Biochemist: The target is the bacterial small ribosomal subunit protein bS6: MSVRKYELLFIVRPTLSDQEVAAFIEQVKGHIGNVGATLTQVQNLGRRQLAYEIDHVREGTYVLMHFEGNGVEIAELDRRLRVSDAVLRHIIIRIDEELKRAERMKRRRQRKAARRARAASRPAREGAKGKGGGGEEKA

The starting minibinder is: SEEEAERLMREAQEAMESGDISAIRRQMRRMKEYLEENPDPGAERLRRLFRIMQLEFGIEIPEQ

Here is the predicted structure of the unmutated complex.
Amino acid sequence: MSVRKYELLFIVRPTLSDQEVAAFIEQVKGHIGNVGATLTQVQNLGRRQLAYEIDHVREGTYVLMHFEGNGVEIAELDRRLRVSDAVLRHIIIRIDEELKRAERMKRRRQRKAARRARAASRPAREGAKGKGGGGEEKA
Amino acid sequence: SEEEAERLMREAQEAMESGDISAIRRQMRRMKEYLEENPDPGAERLRRLFRIMQLEFGIEIPEQ
């Protein structure tokens, strides 16, 4: 049930034509399916100059993919990309932990706001001595 | 703000063009701090640039 989200970003060598890049992208999509992961997004980010030379090249085609899995697929996918002659560099990043952290902090803020709203909407404590003061500690 | 994100992108691009690793690492740190404070989709372009920089400089994959 615990689904993890990943971002794969890789650079295709400049020796591949546009047609060869498209075919290779399809191969990588196949690898993702073969390892049991679920592809959710593919973007060809286009040809781009590298900040510095890698393996005697300064240019390549950047491709971004998002996929979902349970984590066991990553080592195999990484290995297949590492041995591919078409890939200059690749990186796989787990992105759902960042989203979960942000959501937890958002829920904490919402819980605080709901508590404040509930306190503000309960004037039934007619003339209660200022017990409700100081609800805003830190940002 | 969108202005802050755009400024960070320009500064990061300048650092990459300079080839100065210390400047690049410094800009990546600033971008990471901004993205942690601004998780909303409005920073999507900055987040993508940050990932590209991670790829080019070999930032390790987060622990699983």
């Amino acid at each position: 049930m615990s689904v993890r989200k990943y971002e794969l970003l890789f650079i295709v060598r400049p020796t591949l034509s546009d047609q060869e890049v498209a075919a290779f992208i399809e191969q990588v999509k196949g690898h993702i399916g073969n390892v049991g992961a679920t592809l959710t997004q593919v973007q060809n980010l286009g040809r781009r100059q590298l900040a510095y030379e890698i393996d005697h090249v300064r240019e390549g085609t950047y491709v971004l993919m998002h996929f979902e899995g349970n984590g066991v697929e990553i080592a195999e996918l990484d290995r297949r990309l590492r041995v591919s002659d078409a890939v200059l560099r690749h990186i796989i990043i787990r992105i759902d932990e960042e989203l979960k952290r942000a959501e937890r902090m958002k829920r904490r803020r919402q819980r605080k706001a709901a508590r404040r709203a509930r306190a503000a909407s309960r004037p039934a404590r007619e003339g209660a001595k200022g017990k409700g003061g100081g609800g805003e500690e830190k940002a | 703000s969108e202005e802050e994100a755009e400024r960070l992108m320009r500064e990061a691009q300048e650092a990459m063009e300079s080839g100065d690793i210390s400047a690049i690492r410094r800009q990546m740190r600033r971008m990471k701090e901004y993205l942690e404070e601004n998780p909303d989709p409005g920073a999507e372009r900055l987040r993508r640039l940050f990932r590209i920089m991670q790829l080019e400089f070999g930032i390790e994959i987060p622990e699983q």

Structural biologist: Every structure and binding outcome we discuss is computed, and none is measured.

Biochemist: The first variant has Leu55Gln and Pro62Asp. Binder Leu55 nestles among target Leu9, Phe10, Ile11, Tyr62, Arg89, His90 and Ile91, while loop residue Pro62 has no steady partner. Beneficial, detrimental or neutral?

Structural biologist: Detrimental, as predicted, so the starting design remains our baseline. The variant cannot be placed reliably on the target. A polar amide probably suits that largely hydrophobic patch poorly, though Pro62Asp may contribute.

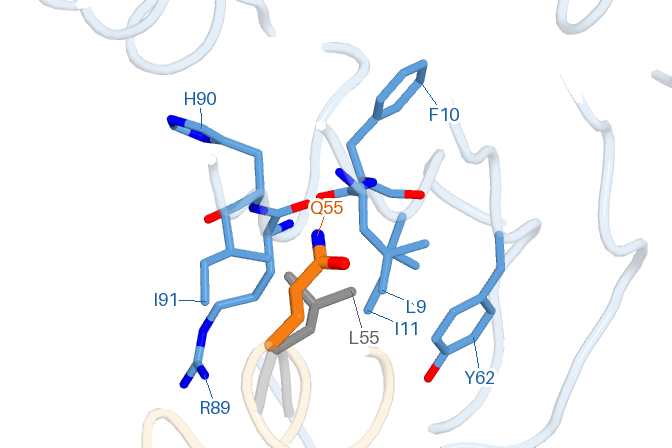
Leu55Gln overlaid on the baseline pose, with the old side chain gray, the new one orange, and target residues including Leu9, Ile11 and Ile91 blue. In every panel, a dashed line is a polar contact in that particular model; only those that persist from model to model count as bonds in the text.

Biochemist: In binder helix 3, Arg51 forms salt bridges with target Glu7 and Glu98, and Ile52 touches target Tyr62. Loop residue Glu63 is unengaged. Do Arg51Lys, Ile52Trp and Glu63Tyr bring stronger binding?

Structural biologist: No, predicted binding weakens, and no dependable arrangement emerges. Lysine may bridge the glutamates less well, or tryptophan may be too bulky.

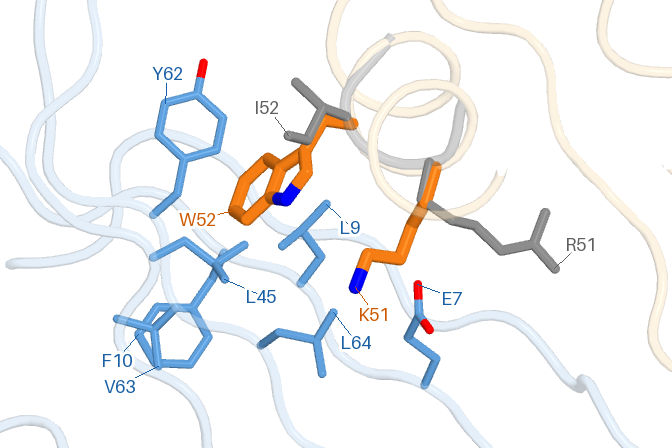
Arg51Lys and Ile52Trp overlaid on the baseline pose, near target Glu7 and Tyr62.

Biochemist: Binder Arg48, also in helix 3, rests against target Leu45. What does Arg48Ala do to the interaction, together with Ile52Met beside target Tyr62?

Structural biologist: The pair loosens the modelled interaction and leaves the placement uncertain. Alanine may be too short to cover Leu45, and flexible methionine may fit less snugly than isoleucine.

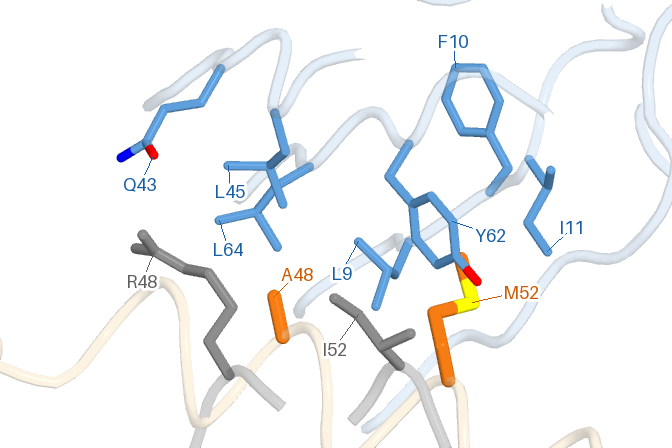
Arg48Ala and Ile52Met with target Leu45, Tyr62 and Leu64.

Biochemist: Binder Gln54 in helix 3 touches target Ile91, while Gly58 and Glu63 in the following loop lack steady contacts. Do Gln54Met, Gly58Arg and Glu63Pro make a weaker or stronger partner?

Structural biologist: Stronger, the prediction suggests, and this becomes the baseline. Met54 reaches target Ile91 and Ile93, and binder Phe57 gains target Ala51. Arg58 lies against target Arg89 despite their like charges, and Pro63 stays free. Better hydrophobic coverage is a plausible reason, but no swap is isolated.

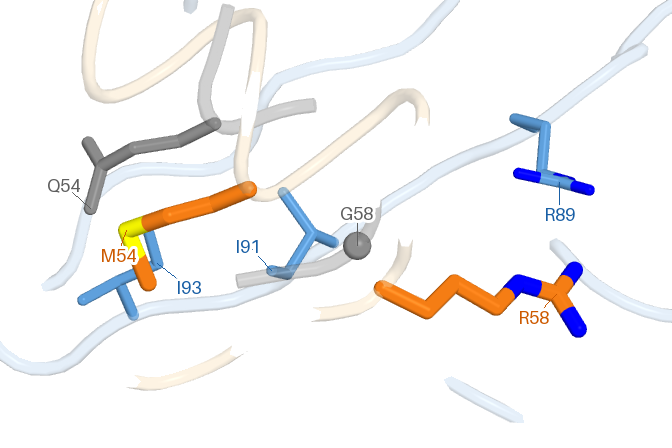
Gln54Met and Gly58Arg with target Arg89, Ile91 and Ile93.

Biochemist: In the binder's loops, Pro39 touches target Ala102 and Glu60 has no regular partner. How would you label Pro39Asp with Glu60Tyr?

Structural biologist: Beneficial in the model, and both carry forward. Asp39 contacts target Met105, hydrogen-bonds to the Lys106 backbone and forms a salt bridge with Arg109. Tyr60 grazes target Ile91, and binder Pro63 now meets Ile93 and Glu98. An acid seems well matched to that basic target helix, although Tyr60 may also help.

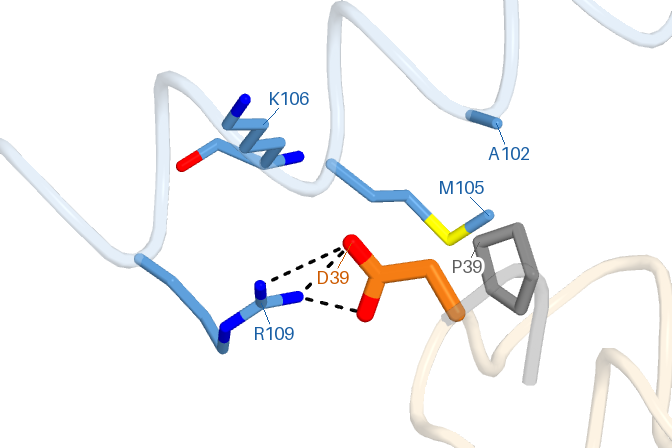
Pro39Asp with target Ala102, Met105, Lys106 and Arg109.

Biochemist: The neighbouring binder residue, Asn38, only brushes target Met105. Does Asn38Met improve binding over the baseline?

Structural biologist: No, computed binding weakens sharply, with no trustworthy pose. So faint an original contact doesn't explain the loss.

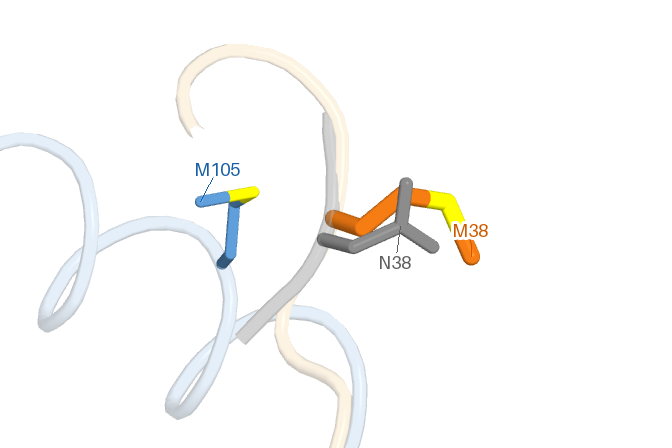
Asn38Met overlaid on the baseline pose, beside target Met105.

Biochemist: Glu36 in binder helix 2 leans on target Arg101 and hydrogen-bonds to it through its own backbone. What does Glu36Gln do to the interaction?

Structural biologist: It tightens the predicted interaction and joins the baseline. Yet Gln36 only skims target Arg101 and Met105, and binder Pro63 loses target Glu98. The contacts don't account for this gain.

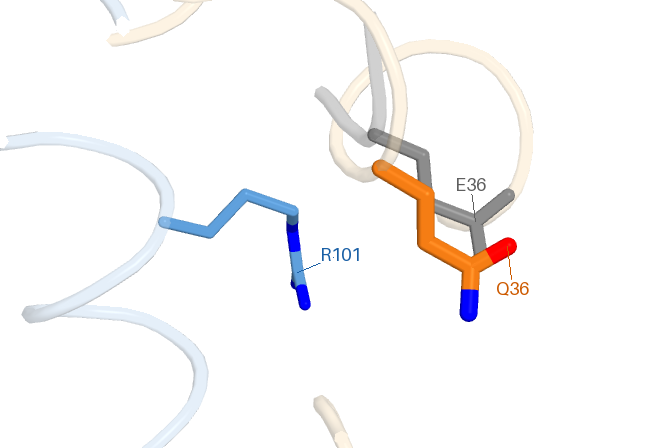
Glu36Gln beside target Arg101.

Biochemist: Binder Arg48 touches target Leu45, Phe57 covers target Ala51 and Tyr52, and Arg58 adjoins target Arg89. Is the Arg48Leu, Phe57Gln, Arg58Gly variant a weaker or stronger partner?

Structural biologist: Much weaker, it appears from the model. Leu48 and Gly58 make only marginal contact. Gln57 hydrogen-bonds to Tyr52, and binder Tyr60 to target Asp78 and the Ile92 backbone. However, binder Met54 loses Ile91, and binder Glu56 loses its bond to the Ala51 backbone. The new polar contacts apparently cannot replace what is lost.

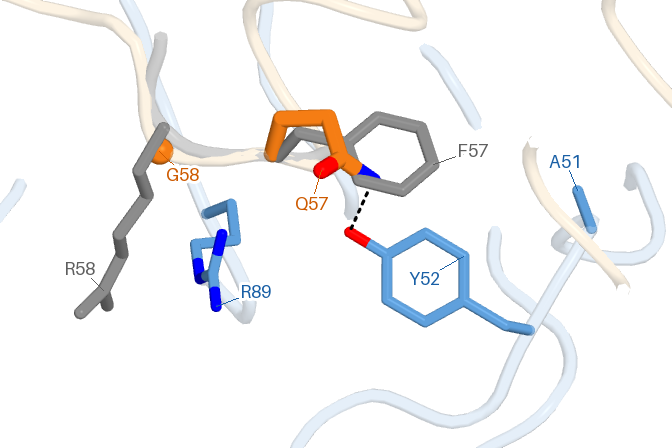
Phe57Gln and Arg58Gly with target Ala51, Tyr52 and Arg89.

Biochemist: Take Ile21Leu, Asp39Gly, Arg58Glu and Pro63Glu. Ile21 in helix 2 has no steady contact, Asp39 holds target Met105, Lys106 and Arg109, Arg58 meets target Arg89, and Pro63 meets target Ile93. Beneficial, detrimental or neutral?

Structural biologist: Strongly detrimental, by prediction. Glu58 gains a salt bridge with Arg89, but Gly39 merely grazes Arg109, Glu63 sits near the like charge of target Glu98, and Leu21 stays uninvolved. Losing the aspartate and adding repulsion probably outweigh the new bridge.

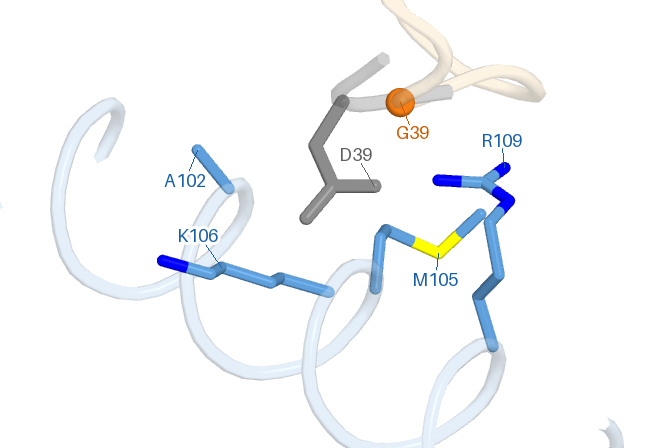
Asp39Gly with target Met105, Lys106 and Arg109.

Biochemist: Binder Met54 and Leu55 cover the target's strands around Ile91. Binder Glu56 touches target Leu50 and hydrogen-bonds with Ala51, Tyr52, Tyr62 and Arg89. Do Met54Phe, Leu55Lys and Glu56Lys strengthen binding?

Structural biologist: No, binding is expected to weaken greatly, and the binder finds no convincing position. Burying a lysine at 55 and disrupting the hydrogen bonds at 56 are both likely costs.

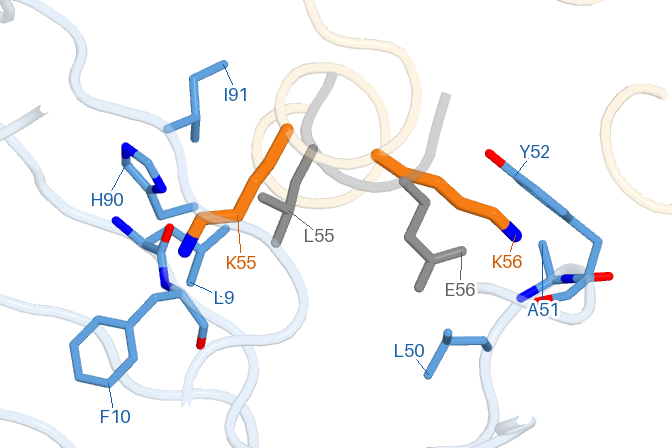
Leu55Lys and Glu56Lys overlaid on the baseline pose, near target Leu9, Ala51, Tyr52 and Ile91.

Biochemist: Binder Leu35 in helix 2 has no lasting contact, loop residue Asp40 brushes target Arg109, and Phe57 covers target Ala51 and Tyr52. What do Leu35Val, Asp40Asn and Phe57Trp do?

Structural biologist: They loosen the computed interaction. Trp57 keeps the same partners, Val35 skims target Met105, and Asn40 disengages. Removing a negative charge near Arg109 may matter, but the contacts change too little to say.

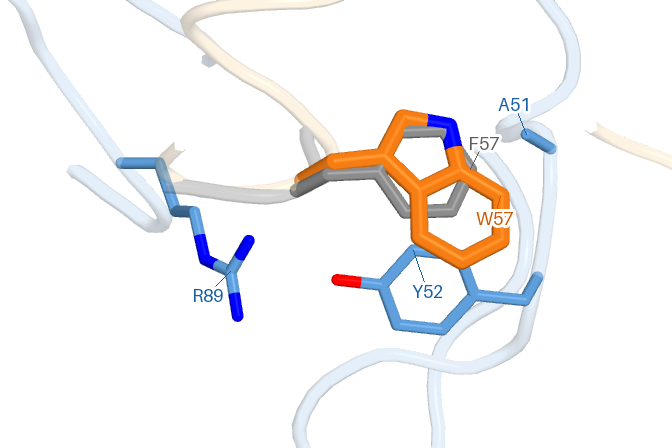
Phe57Trp with target Ala51, Tyr52 and Arg89.

Biochemist: Binder Arg51 pairs with target Glu7 and Glu98, Phe57 lies on target Ala51 and Tyr52, and Pro63 on target Ile93. Do Arg51His, Phe57Ile and Pro63Arg give a weaker or stronger partner?

Structural biologist: Far weaker, according to the prediction. His51 hydrogen-bonds to Glu7 and touches Ile93, but the salt bridges vanish. Ile57 and Arg63 have no steady partners, and binder Leu55 and Glu56 lose hydrogen bonds to target Arg89 and Ala51, respectively. The long cation and the aromatic ring may both be missed.

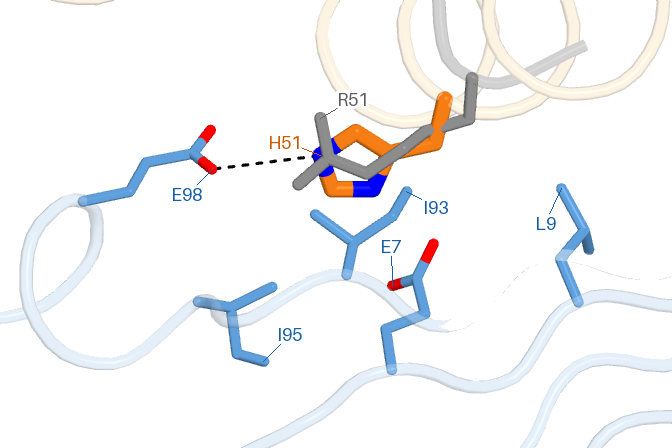
Arg51His with target Glu7, Ile93 and Glu98.

Biochemist: Now Arg48Glu alone, where the binder's arginine rests on target Leu45. Which label fits?

Structural biologist: Highly detrimental in the model, with no reliable placement. This position evidently matters in its own right. Glutamate is shorter and oppositely charged, but the Leu45 contact doesn't tell us which difference counts.

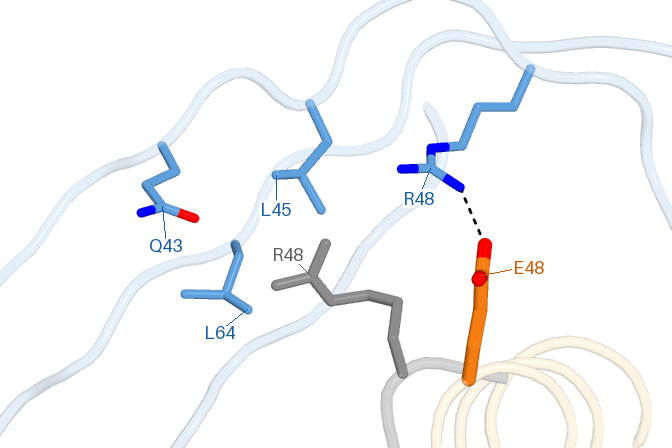
Binder Arg48Glu with target Gln43, Leu45, Arg48 and Leu64.

Biochemist: Binder Gln36 skims target Arg101 and Met105, while Asp39 engages target Met105, Lys106 and Arg109. Do Gln36Lys and Asp39Phe bring stronger binding?

Structural biologist: No, modelled binding weakens. Lys36 makes no steady contact, and Phe39 rests on target Ala102 without the hydrogen bond or salt bridge. Binder Arg51 gains target Ile93, but trading an acid away and adding a lysine probably suits the basic helix poorly.

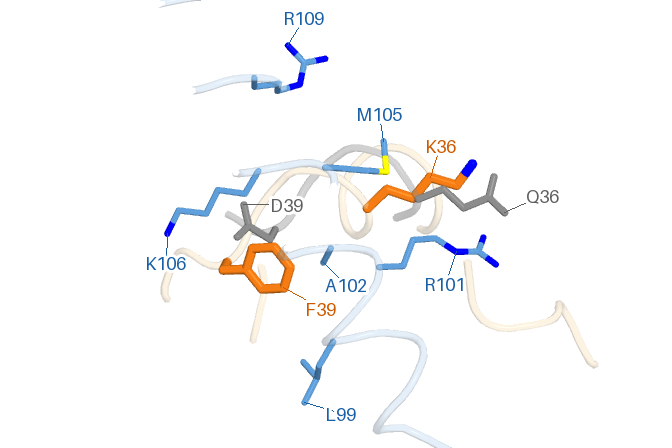
Gln36Lys and Asp39Phe with target Arg101, Ala102 and Arg109.

Biochemist: Binder Ile52 touches the target's Arg48 and Tyr62, and binder Glu56 has hydrogen bonds that include Tyr62 and the target's Ala51 backbone. What do Ile52Leu and Glu56Arg do to the interaction?

Structural biologist: They are predicted to loosen it greatly, leaving the pose unresolved. Arginine's side chain cannot accept hydrogen bonds as glutamate does, and nearby target arginines may repel it. Leucine's different shape could also hurt.

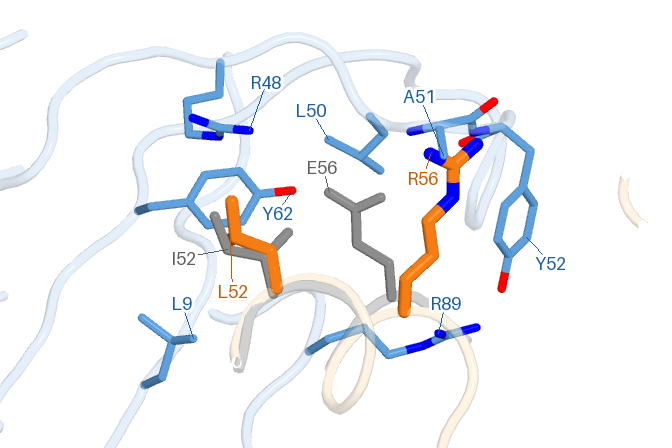
Ile52Leu and Glu56Arg overlaid on the baseline pose, near target Arg48, Ala51 and Tyr62.

Biochemist: Consider Asn38Ile, Ile52Met, Phe57Met and Gln64Met. Asn38 brushes target Met105, Ile52 meets target Arg48 and Tyr62, Phe57 covers target Ala51 and Tyr52, and terminal Gln64 hydrogen-bonds to the target's Glu97 backbone. A weaker or stronger partner?

Structural biologist: Much weaker, as computed, and too uncertain in position to assign contacts. Methionines may not reproduce the branched and aromatic shapes, but any of these swaps could be responsible.

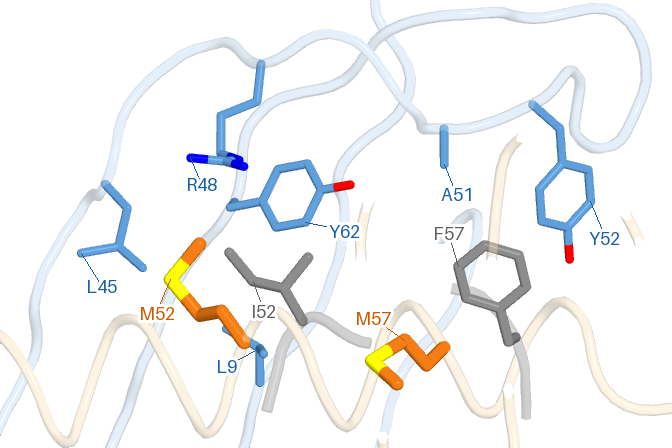
Ile52Met and Phe57Met overlaid on the baseline pose, near target Ala51, Tyr52 and Tyr62.

Biochemist: With binder Asn38 near target Met105, Arg51 bridging target Glu7 and Glu98, and Gln64 on target Glu97, how would you label Asn38Glu, Arg51Gln and Gln64Ser?

Structural biologist: Very detrimental, the model says, with no credible docking. Neutral glutamine cannot keep the salt bridges, a likely cost, though position 38 is sensitive too.

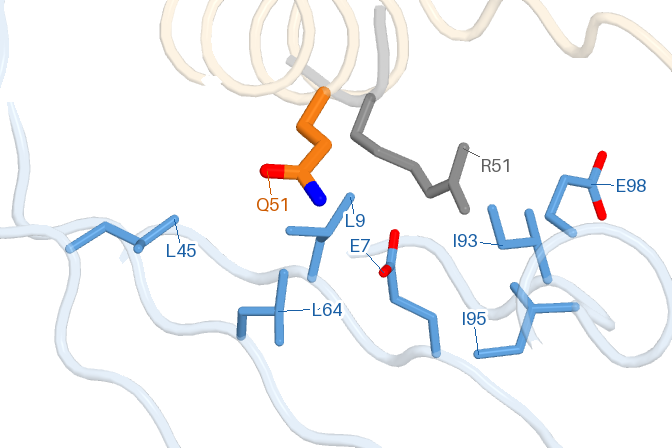
Arg51Gln with target Glu7, Ile93 and Glu98.

Biochemist: Ala12, Gln13 and Glu17 in binder helix 1 have no steady target contacts, and Asn38 grazes target Met105. Do Ala12Gly, Gln13Glu, Glu17Lys and Asn38His bring stronger binding?

Structural biologist: Yes, stronger binding is predicted, and all are kept. His38 still only grazes Met105, the swapped helix 1 residues remain unengaged, and binder Pro63 regains target Glu98. These contacts offer no clear explanation.

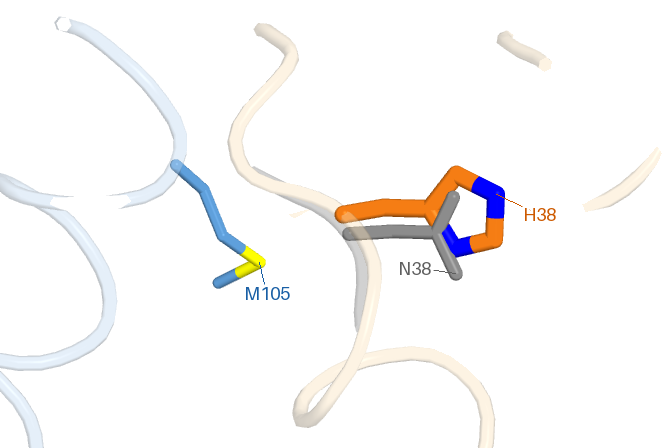
Asn38His beside target Met105.

Biochemist: Which design is best overall?

Structural biologist: That one, which is predicted to bind far better than the start. It carries Ala12Gly, Gln13Glu, Glu17Lys, Glu36Gln, Asn38His, Pro39Asp, Gln54Met, Gly58Arg, Glu60Tyr and Glu63Pro: SEEEAERLMREGEEAMKSGDISAIRRQMRRMKEYLQEHDDPGAERLRRLFRIMMLEFRIYIPPQ

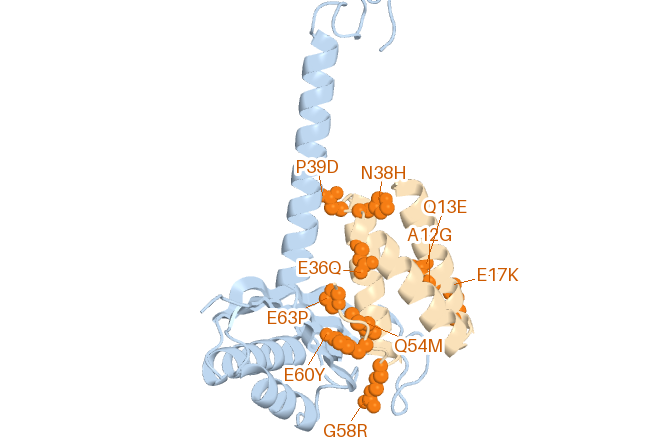
The final complex, with the target pale blue, the binder pale orange and side chains that differ from the start as orange spheres.

Biochemist: So what does this target want from a binder?

Structural biologist: The predictions favor an interface carried by helix 3. Hydrophobic side chains cover the target's strands: Leu55 among Leu9, Ile11 and Ile91, Ile52 on Tyr62, and Met54 on Ile91 and Ile93. Aromatic Phe57 covers the target loop at Ala51 and Tyr52.

Around that core, they favor matched charges. Binder Arg51 pairs with target Glu7 and Glu98, and binder Arg47 also reaches Glu98. Binder Glu56 combines its hydrogen bonds with a salt bridge to the target's Arg48, while binder Asp39 pairs with target Arg109. The binder's own Arg48 is best kept against Leu45.

The clearest things to avoid are glutamate at 48 and methionine at 38, although histidine is accommodated there. Less certainly, since the swaps come in groups, the predictions disfavor polar or charged residues at 55, positive ones at 56, nonaromatic ones at 57, and replacing Asp39, Arg51 or Ile52.